Case Study: A Four-Stranded Minibinder on an EthD Family Reductase

The target is a bacterial EthD family reductase, possibly one domain of the full protein. Its sequence is: MIRVSVLYPASEGKKFDVDYYKNKHMKLATERLKPFGLIRTEVDKGVAGGTPGAAAPYVAACHFYFNAIADFQKGMGTHGKELIADIPNYTNIQPQIQISEIIG

The binder is a 73-residue minibinder whose four N-terminal strands, and a loop between the first two, face the target. Its sequence at the start is: GITIERLDREDWVIFFIDYTDGGNNWLFVFIFNKKDPSAPPMEFLFVLDGDEPSEEILKEIEEIAEELKKEVQ

In silico complex, binder last:
């Protein structure tokens, strides 16, 4: 099982529309990727950093779960234009992306 | 063959590059920041069909991206 993490770093002067992200973008992404073996999604709002009083390093994040990277690749190859084109509707933050194997 | 689609947004210009060759089908994405033209673009590669692109293909795509960057500036 793999996890695709999309993380939006907190940055001064940047915008992030949490309601659109949760209710529009992630709903769209889930619907489009489900036929390609999407197992589940998680949508996160940053609350705090790891040290006392620290702000969250990421304002928002999502996680997509697949059995294999190839499934994610085919889903994004098929629907990636629509999904990526929607990003500007909720943020101007450049996301950081990591694909992880779940080993525990 | 190569097909390029351009999408203009307030802060970004997005280029979608469909690359098909033999049994390969790749989607390359380049996102240029209009408010910081010196920043490197955000890049994605999605393999729809076939193998991952060779280093030669990646260099070809990077050269295309440099030309596209000039169109944004």
């Amino acid at each position: 099982m793999i996890r695709v993490s999309v993380l939006y770093p907190a940055s001064e002067g940047k915008k992030f529309d949490v309601d659109y992200y949760k209710n529009k973008h992630m709903k769209l992404a889930t619907e489009r990727l489900k036929p390609f073996g999407l197992i589940r999604t998680e949508v996160d709002k940053g609350v705090a950093g790891g040290t006392p009083g620290a702000a969250a390093p990421y304002v928002a994040a999502c996680h997509f779960y697949f059995n294999a990277i190839a499934d994610f690749q085919k889903g994004m190859g098929t629907h990636g234009k629509e999904l990526i084109a929607d990003i500007p509707n909720y943020t101007n933050i450049q996301p950081q992306i990591q694909i992880s194997e779940i080993i525990g | 063959g190569i097909t390029i689609e351009r999408l203009d947004r307030e802060d970004w210009v997005i280029f979608f590059i469909d690359y098909t060759d033999g049994g390969n089908n790749w989607l390359f994405v380049f996102i240029f920041n209009k408010k910081d033209p010196s920043a490197p673009p955000m890049e994605f590669l999605f393999v729809l069909d076939g193998d991952e692109p060779s280093e030669e293909i990646l260099k070809e795509i990077e050269e295309i991206a440099e030309e596209l960057k000039k169109e944004v500036q």

The starting design sits against a helical stretch of the target running from F72 to N89, the loop that follows (T91 to P95), and I97 on a strand. Binder residues F16, V29 and F46 meet target I84 in the middle of the site. To one side, binder E5 and D18 both form salt bridges with target K81, while L48 rests near K74 and G77. To the other, R9 and W12 reach P88, and M42 and F44 cover Q94, P95 and I97. Structures and binding effects alike are computed, the effects by scoring modelled interfaces; nothing here is measured.

Each candidate is built on the running best, which at first is the starting design.

1. The first candidate carries D18Q, on strand 2. D18 forms a salt bridge with target K81, a lysine that binder E5 also engages. According to the structural model, D18Q leaves binding to the target essentially unaffected, and the running best stays as it is. Q18 makes only slight contact with K81, while binder L27 gains a contact with G80. Glutamine is close to aspartate in size but has no charge; E5 may supply enough negative charge for K81 by itself.

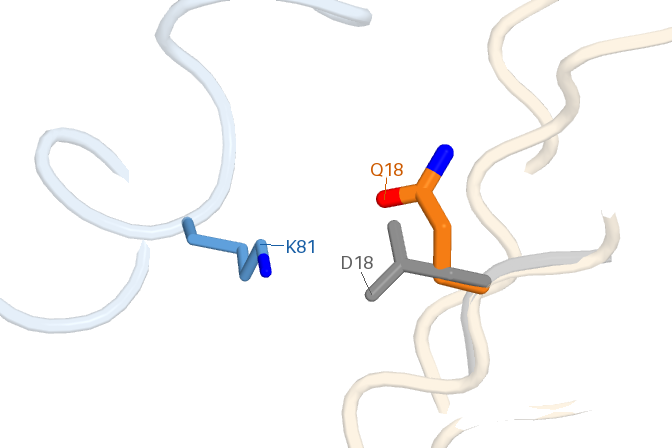
Close-up of D18Q, with the old side chain in gray, the new one in orange and target residue K81 in blue. The close-ups each come from a single predicted structure, whose polar contacts are dashed; the discussion ignores those that don't recur across predictions.

2. This candidate carries L48R, on strand 4. L48 lies against target K74 and G77 at the edge of the site. One would expect the L48R variant, compared with the running best, to bind the target more weakly, so it is not carried forward. The arginine side chain hydrogen-bonds to the backbone of G77, but it also brings a positive charge close to K81. That repulsion probably outweighs the new bond. Contacts elsewhere change too: R9, D11 and W12 each lose one, while I14, I31 and M42 each gain one.

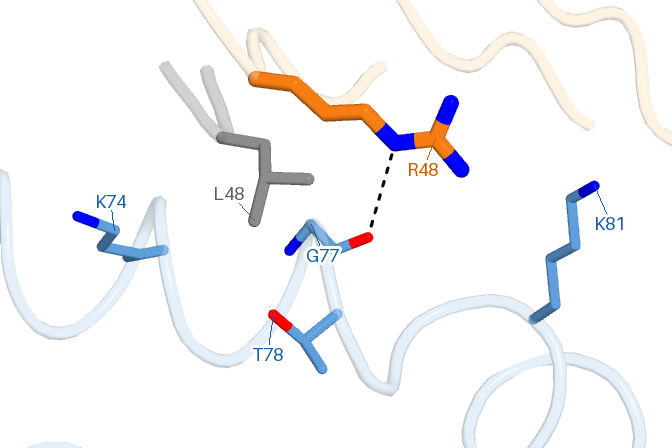
Close-up of L48R near target residues K74, G77, T78 and K81.

3. Three mutations arrive together: D11T/F16E/V47A. D11, in the loop, touches target N92; F16, on strand 2, covers K81 and I84; V47, on strand 4, hydrogen-bonds to Q73 through its backbone. Owing to D11T/F16E/V47A, the complex is predicted to weaken greatly, and the running best stands. The model settles on no reliable placement for this variant, so its new contacts cannot be read. Exchanging a large aromatic for a charged residue beside I84 is a plausible cause, but the three mutations are not separated.

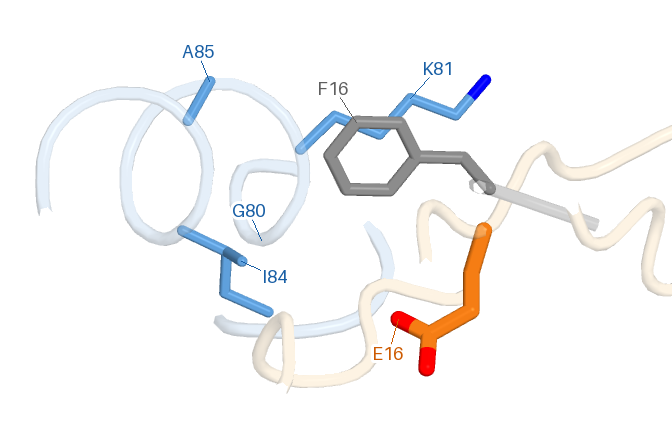
Close-up of F16E, the variant laid onto the earlier design's pose, with target residues G80, K81, I84 and A85.

4. Here the mutations are R9N/M42S. R9, in the loop, lies against target P88, and M42, on strand 4, covers Q94 and P95. By the model's reckoning, the R9N/M42S variant is a much weaker binder than the running best, and it is set aside. Neither new residue keeps a lasting contact with the target, and W12 loses I87 while V47 loses its backbone bond to Q73. Both replacements are shorter, and serine gives up methionine's nonpolar surface, which may leave this side of the interface poorly held.

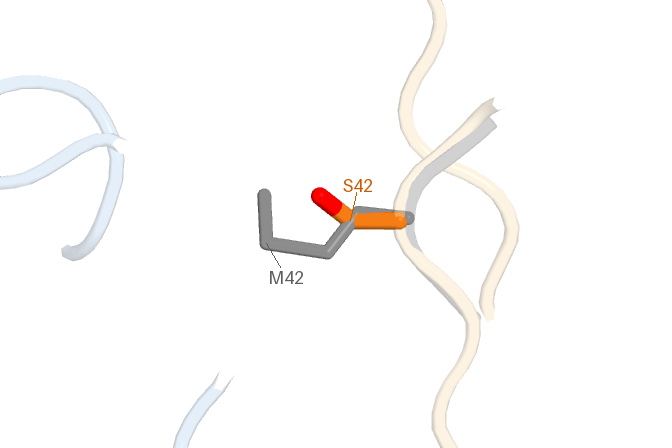
Close-up of M42S, the old binder laid onto the new pose, with no target residue close enough to be drawn.

5. D18 changes again, this time as D18Y. In the running best the aspartate still pairs with target K81. Carrying D18Y, the binder is probably a far weaker binder than the running best, which remains in place. No dependable pose emerges, so the tyrosine's contacts are unknown. Since the uncharged D18Q holds its ground, loss of charge alone is an unlikely explanation; the bulk of the aromatic ring is a likelier one.

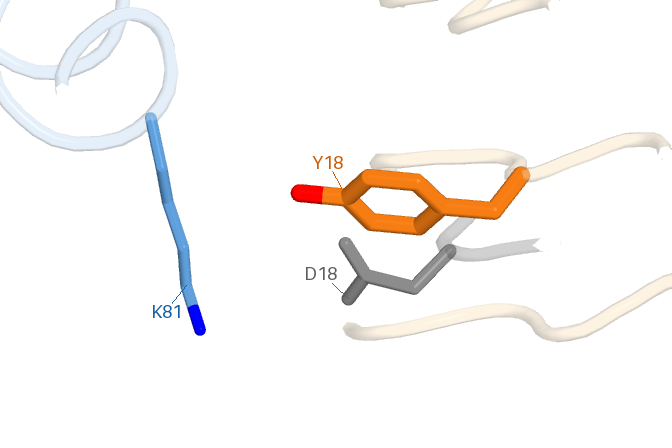
Close-up of D18Y beside target residue K81.

6. Position 48 returns with L48P, replacing the leucine that touches target K74 and G77. With L48P on the binder, predicted binding falls below that of the running best, and the leucine stays. P48 still meets G77 but not K74. Contacts elsewhere shift as they do with L48R: I14 reaches A85, I31 reaches P88 and M42 reaches I87, while R9, D11 and W12 each give one up. Proline is rigid and generally suits a strand badly, which may be the cost here.

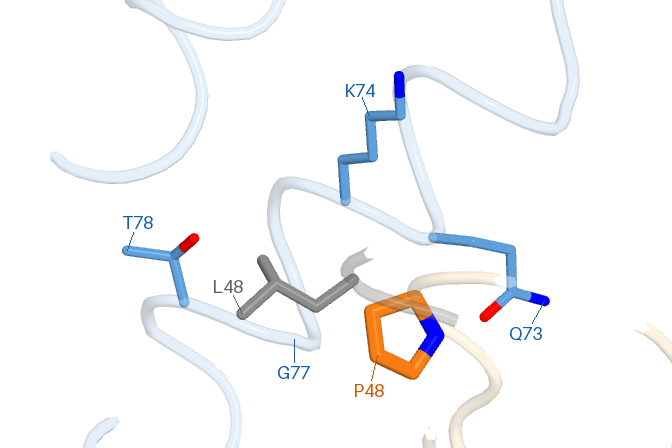
Close-up of L48P with target residues Q73, K74, G77 and T78.

7. The next candidate carries E5D, on strand 1. E5 forms a salt bridge with target K81, alongside the one from D18. According to the structural model, E5D sharply decreases binding to the target, so glutamate is retained. Yet D5 still forms a salt bridge with K81, and no other contact change is seen. The contacts therefore do not explain the size of the drop. Aspartate has the same charge on a shorter side chain, so reach may matter, but that is only an inference.

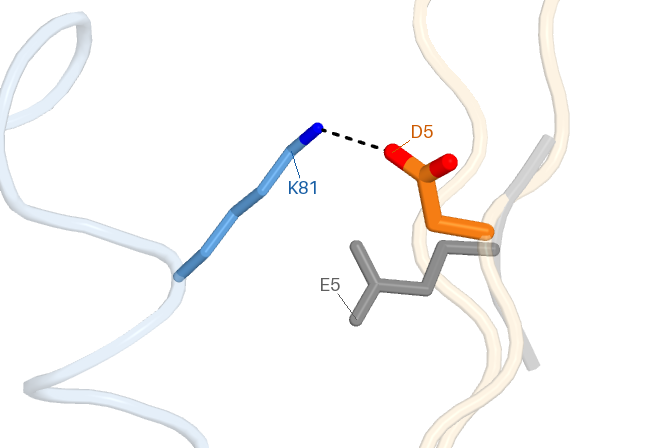
Close-up of E5D with target residue K81.

8. Two mutations come together as L7V/L48Y. L7, on strand 1, touches target A85, and L48 touches K74 and G77. One would expect the L7V/L48Y variant, compared with the running best, to bind the target much more weakly; neither mutation is kept. The binder moves to a different pose in which neither new residue holds a lasting contact, and D11 and V47 lose theirs with N92 and Q73. Valine is smaller than leucine and tyrosine is bulkier and more polar, so either could disturb the fit.

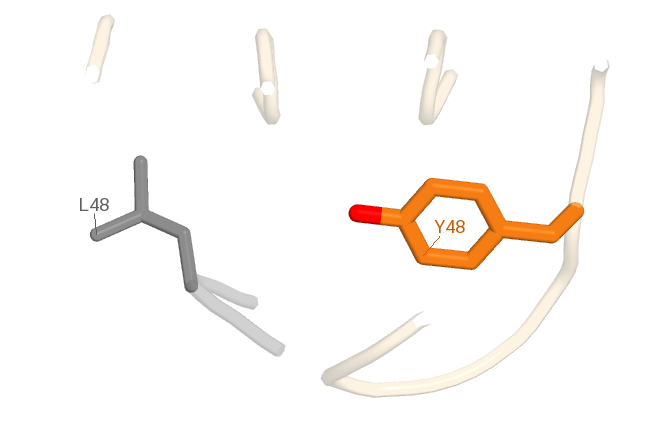
Close-up of L48Y, the old binder laid onto the new pose, with no target residue close enough to be drawn.

9. This candidate carries D11Y/F16V. D11 touches target N92 from the loop, and F16 covers K81 and I84 from strand 2. Owing to D11Y/F16V, the complex is predicted to weaken greatly, and the running best is unchanged. Y11 finds no lasting contact, V16 keeps K81 but loses I84, and the pose shifts. I14, I31 and M42 gain contacts, while R9 and W12 lose some. Valine is nonpolar but much smaller than phenylalanine, so it may fill the space near I84 poorly, though D11Y could share the blame.

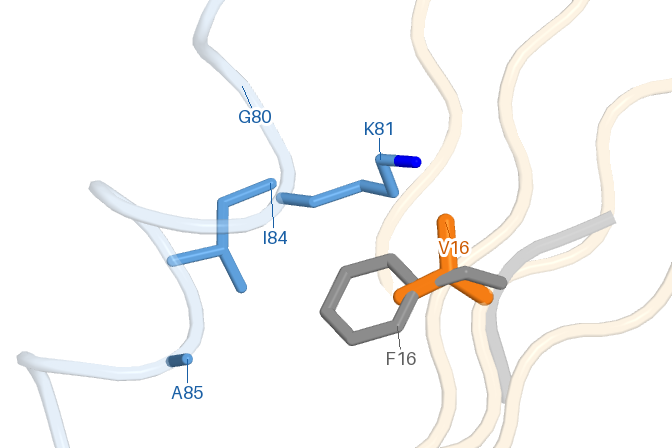
Close-up of F16V with target residues G80, K81, I84 and A85.

10. D18 is replaced once more, by D18P. The aspartate's partner is still target K81. By the model's reckoning, the D18P variant is a much weaker binder than the running best, so D18 stays. Again no trustworthy pose results, and the new contacts cannot be described. Proline removes the charge, but so does the well-tolerated glutamine; its rigidity within strand 2 is the more probable problem.

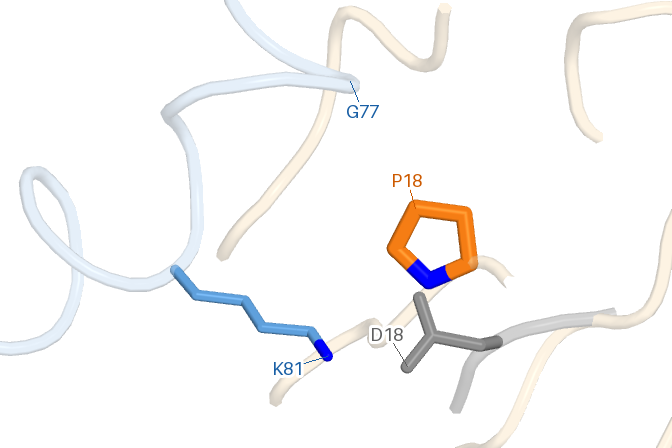
Close-up of D18P, the variant laid onto the earlier design's pose, with target residues G77 and K81.

11. The mutation is F46W, on strand 4. F46 sits against target F72, M76 and I84, a nonpolar patch. Carrying F46W, the binder is probably a stronger binder than the running best, and it becomes the new one. W46 keeps all three contacts and adds I97, which fits its larger aromatic surface. The pose also shifts: I14, I31 and M42 gain contacts with A85, P88 and I87, while R9, D11 and W12 lose some. The same exchange accompanies the weaker L48R and L48P, so it is no advantage by itself.

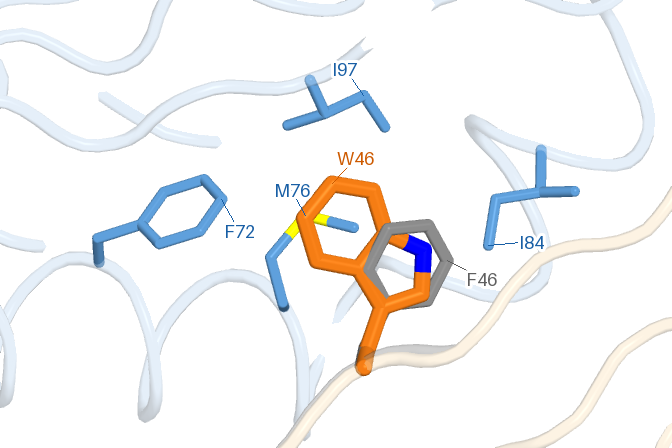
Close-up of F46W, the old binder laid onto the new pose, with target residues F72, M76, I84 and I97.

12. On this new background come N33D/E43S/W46F. N33, on strand 3, has no lasting target contact; E43, on strand 4, hydrogen-bonds to Q94 through its backbone; W46 touches F72, M76, I84 and I97. With N33D/E43S/W46F on the binder, predicted binding drops below the running best, and W46 stays for now. F46 loses I97, S43 loses the bond to Q94, and the pose moves back toward the earlier contacts of L7, R9 and W12. The smaller aromatic ring may contribute, but the three mutations cannot be told apart.

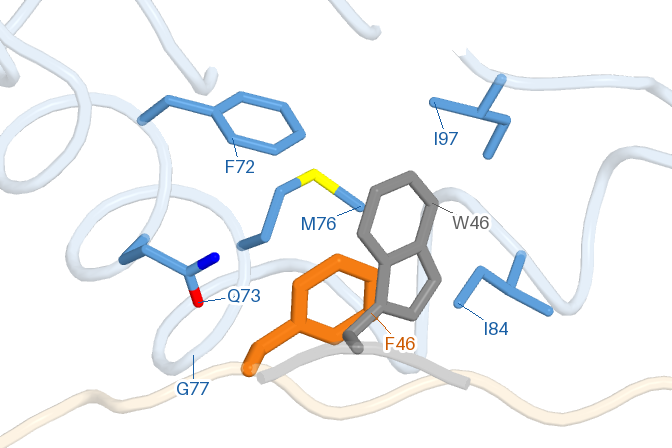
Close-up of W46F with target residues F72, Q73, M76, G77, I84 and I97.

13. Three positions change in L7A/F16E/E43L. In the running best L7 only grazes target A85, F16 covers K81, and E43 makes its backbone bond to Q94. According to the structural model, L7A/F16E/E43L greatly decreases binding to the target, and nothing is carried forward. A7 has no lasting contact, E16 still touches K81, and L43 keeps the backbone bond. Glutamate's charge is opposite to the lysine's, yet that does not rescue the variant; lost nonpolar bulk at 7 and 16 is a reasonable suspicion.

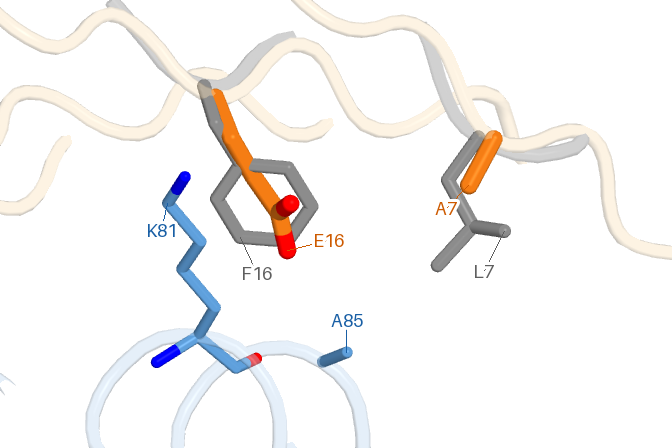
Close-up of F16E and L7A with target residues K81 and A85.

14. The next set is W12H/M42Y/F44Y. W12 touches target P88 and N92, M42 touches I87 and N92, and F44 lies against I84, I87 and P95. One would expect the W12H/M42Y/F44Y variant, compared with the running best, to bind the target far more weakly, and it is dropped. H12 keeps only P88; Y42 gains a side-chain hydrogen bond to the backbone of N92 but loses I87; Y44 keeps all its contacts. Adding polar groups among nonpolar residues may be costly, though which mutation matters most is unknown.

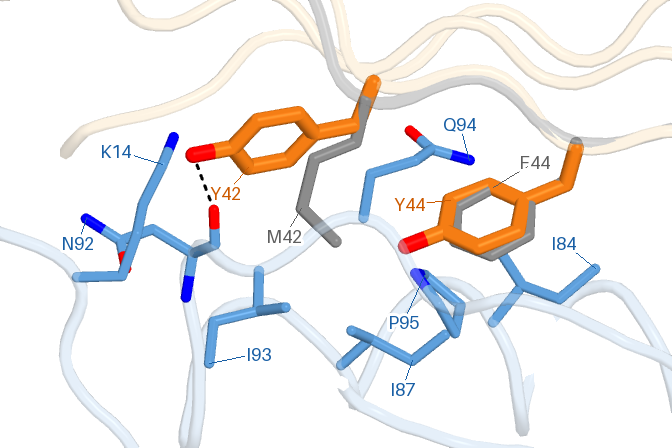
Close-up of M42Y and F44Y with target residues K14, I84, I87, N92, I93, Q94 and P95.

15. W12N/V29A/E43S follows. W12 touches target P88 and N92, V29 on strand 3 touches I84, and E43 bonds to Q94 through its backbone. Owing to W12N/V29A/E43S, the complex is predicted to strengthen, and all three mutations join the running best. N12 keeps P88, A29 keeps I84, and S43 keeps the backbone bond. F16 gains I84, L27 gains G80, and W46 exchanges I84 for V4. Smaller side chains at 12 and 29 may let their neighbors settle closer, but no single mutation can be credited.

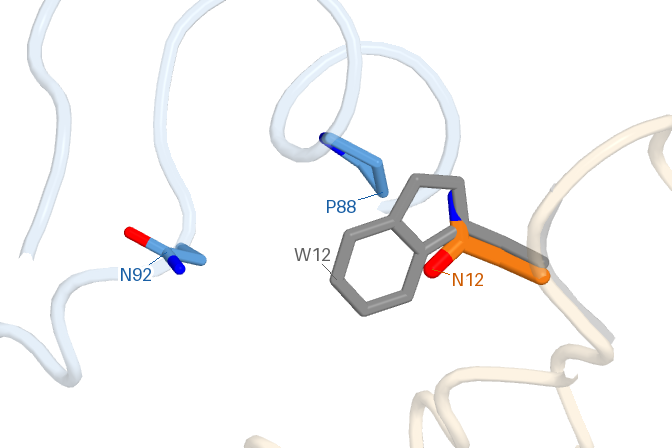
Close-up of W12N with target residues P88 and N92.

16. Position 5 changes again, now as E5Q. E5 keeps its salt bridge with target K81 in the updated running best. By the model's reckoning, the E5Q variant is about as good a binder as the running best, so E5 simply remains. Q5 replaces the salt bridge with a hydrogen bond to K81. Glutamine matches glutamate in length but lacks its charge, which suggests that reach counts for more than charge here, although E5D was judged on an earlier background.

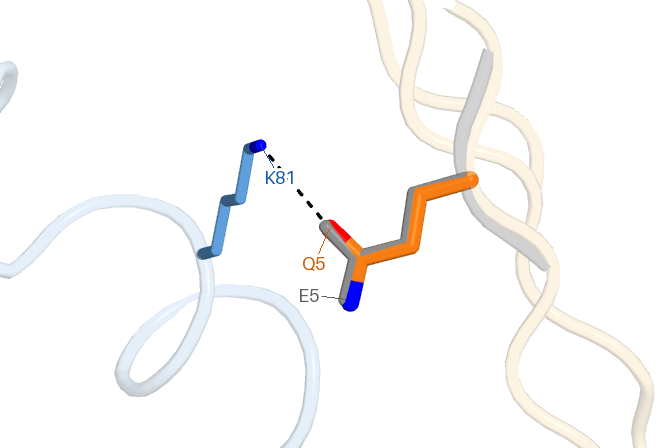
Close-up of E5Q with target residue K81.

17. This candidate combines A29F/I31A/L48F. A29 touches target I84, I31 on strand 3 touches P88, and L48 touches M76 and G77. Carrying A29F/I31A/L48F, the binder is probably a far weaker binder than the running best, which is kept. F29 reaches P88 as well as I84, F48 retains both its contacts, and A31 makes only a faint one. Meanwhile N12 loses P88, L27 loses G80 and F44 loses P95. Two bulky rings may crowd their neighbors, but the set does not reveal which change does the damage.

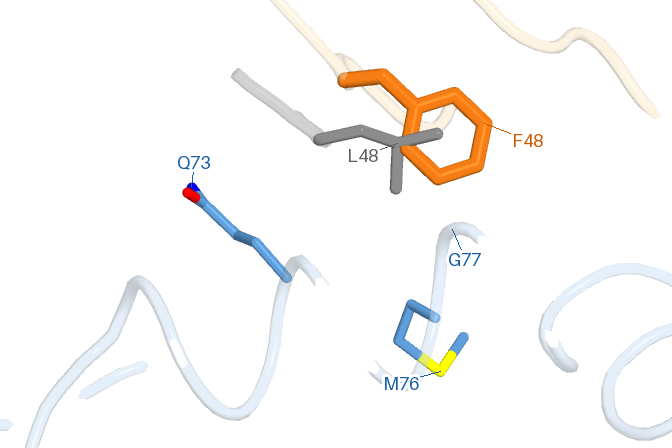
Close-up of L48F with target residues Q73, M76 and G77.

18. The mutations here are R9K/W46F. R9's side chain hydrogen-bonds to the backbone of target A85, and W46 touches V4, F72, M76 and I97. With R9K/W46F on the binder, predicted binding rises above the running best, and both mutations are kept. K9 preserves the bond to A85, and F46 gives up V4 but regains I84. Lysine keeps arginine's positive charge, and phenylalanine keeps an aromatic ring on the nonpolar patch. The gain belongs to the pair, since neither is seen alone on this background.

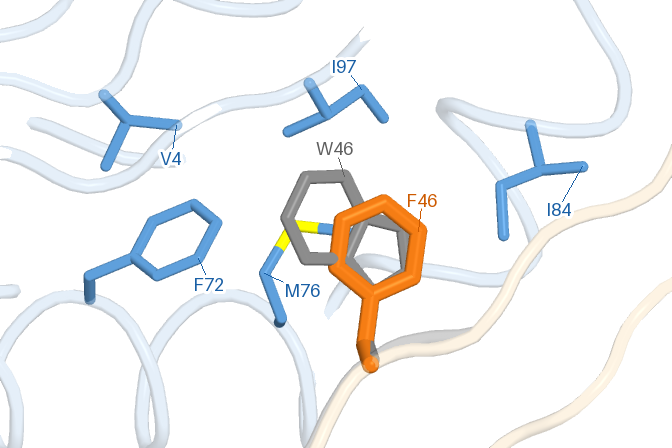
Close-up of W46F with target residues V4, F72, M76, I84 and I97.

This last candidate is the overall best, predicted to bind far more strongly than the starting design. It differs from that design by R9K, W12N, V29A and E43S; position 46 is phenylalanine once more. Its sequence is: GITIERLDKEDNVIFFIDYTDGGNNWLFAFIFNKKDPSAPPMSFLFVLDGDEPSEEILKEIEEIAEELKKEVQ

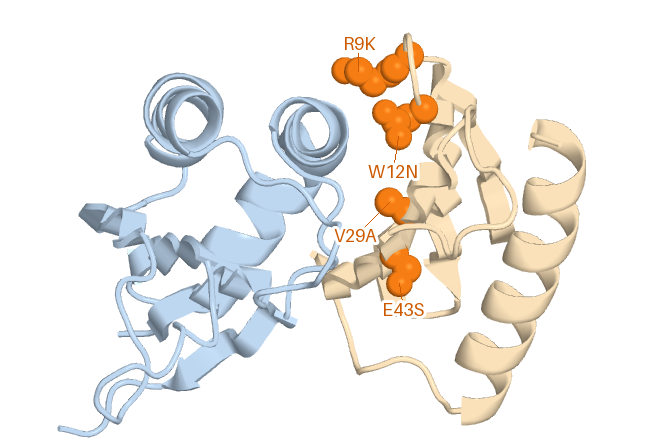
The whole final complex, with the target in pale blue, the binder in pale orange, and the side chains that differ from the start as orange spheres.

What this target wants, as far as the predictions go, is a nonpolar center with modest polar support around it. Binder position 46 favors a large aromatic side chain against F72, M76, I84 and I97. Tryptophan is predicted to help on the starting background, yet phenylalanine is part of the best design, so the better ring depends on its surroundings. Position 16 favors phenylalanine over K81 and I84: every set containing glutamate or valine there does far worse, though always in company. Position 48 favors leucine near G77; arginine and proline each weaken binding alone, and tyrosine and phenylalanine appear only in sets that fail badly.

Around target K81, length and shape seem to matter more than charge. Glutamine is tolerated at position 5 or 18 singly, while the shorter aspartate at 5, and tyrosine or proline at 18, are sharply unfavorable. Losing both negative charges at once is untested.

Near P88 and I84, small side chains can serve: asparagine at 12 and alanine at 29 both belong to a favored set. At position 9, lysine holds the backbone of A85 within another favored set, whereas asparagine appears in a poor one. Methionine at 42 and phenylalanine at 44 are best left alone, with the caution that their replacements were never tested singly. Serine at 43 appears in both a weaker and a stronger set; the backbone bond to Q94 is absent in the first and present in the second.

The predictions therefore favor keeping the nonpolar center filled, avoiding positive charge near K81 and proline in the strands, and checking any contact-preserving mutation anyway, because E5D shows that a retained contact does not guarantee retained binding.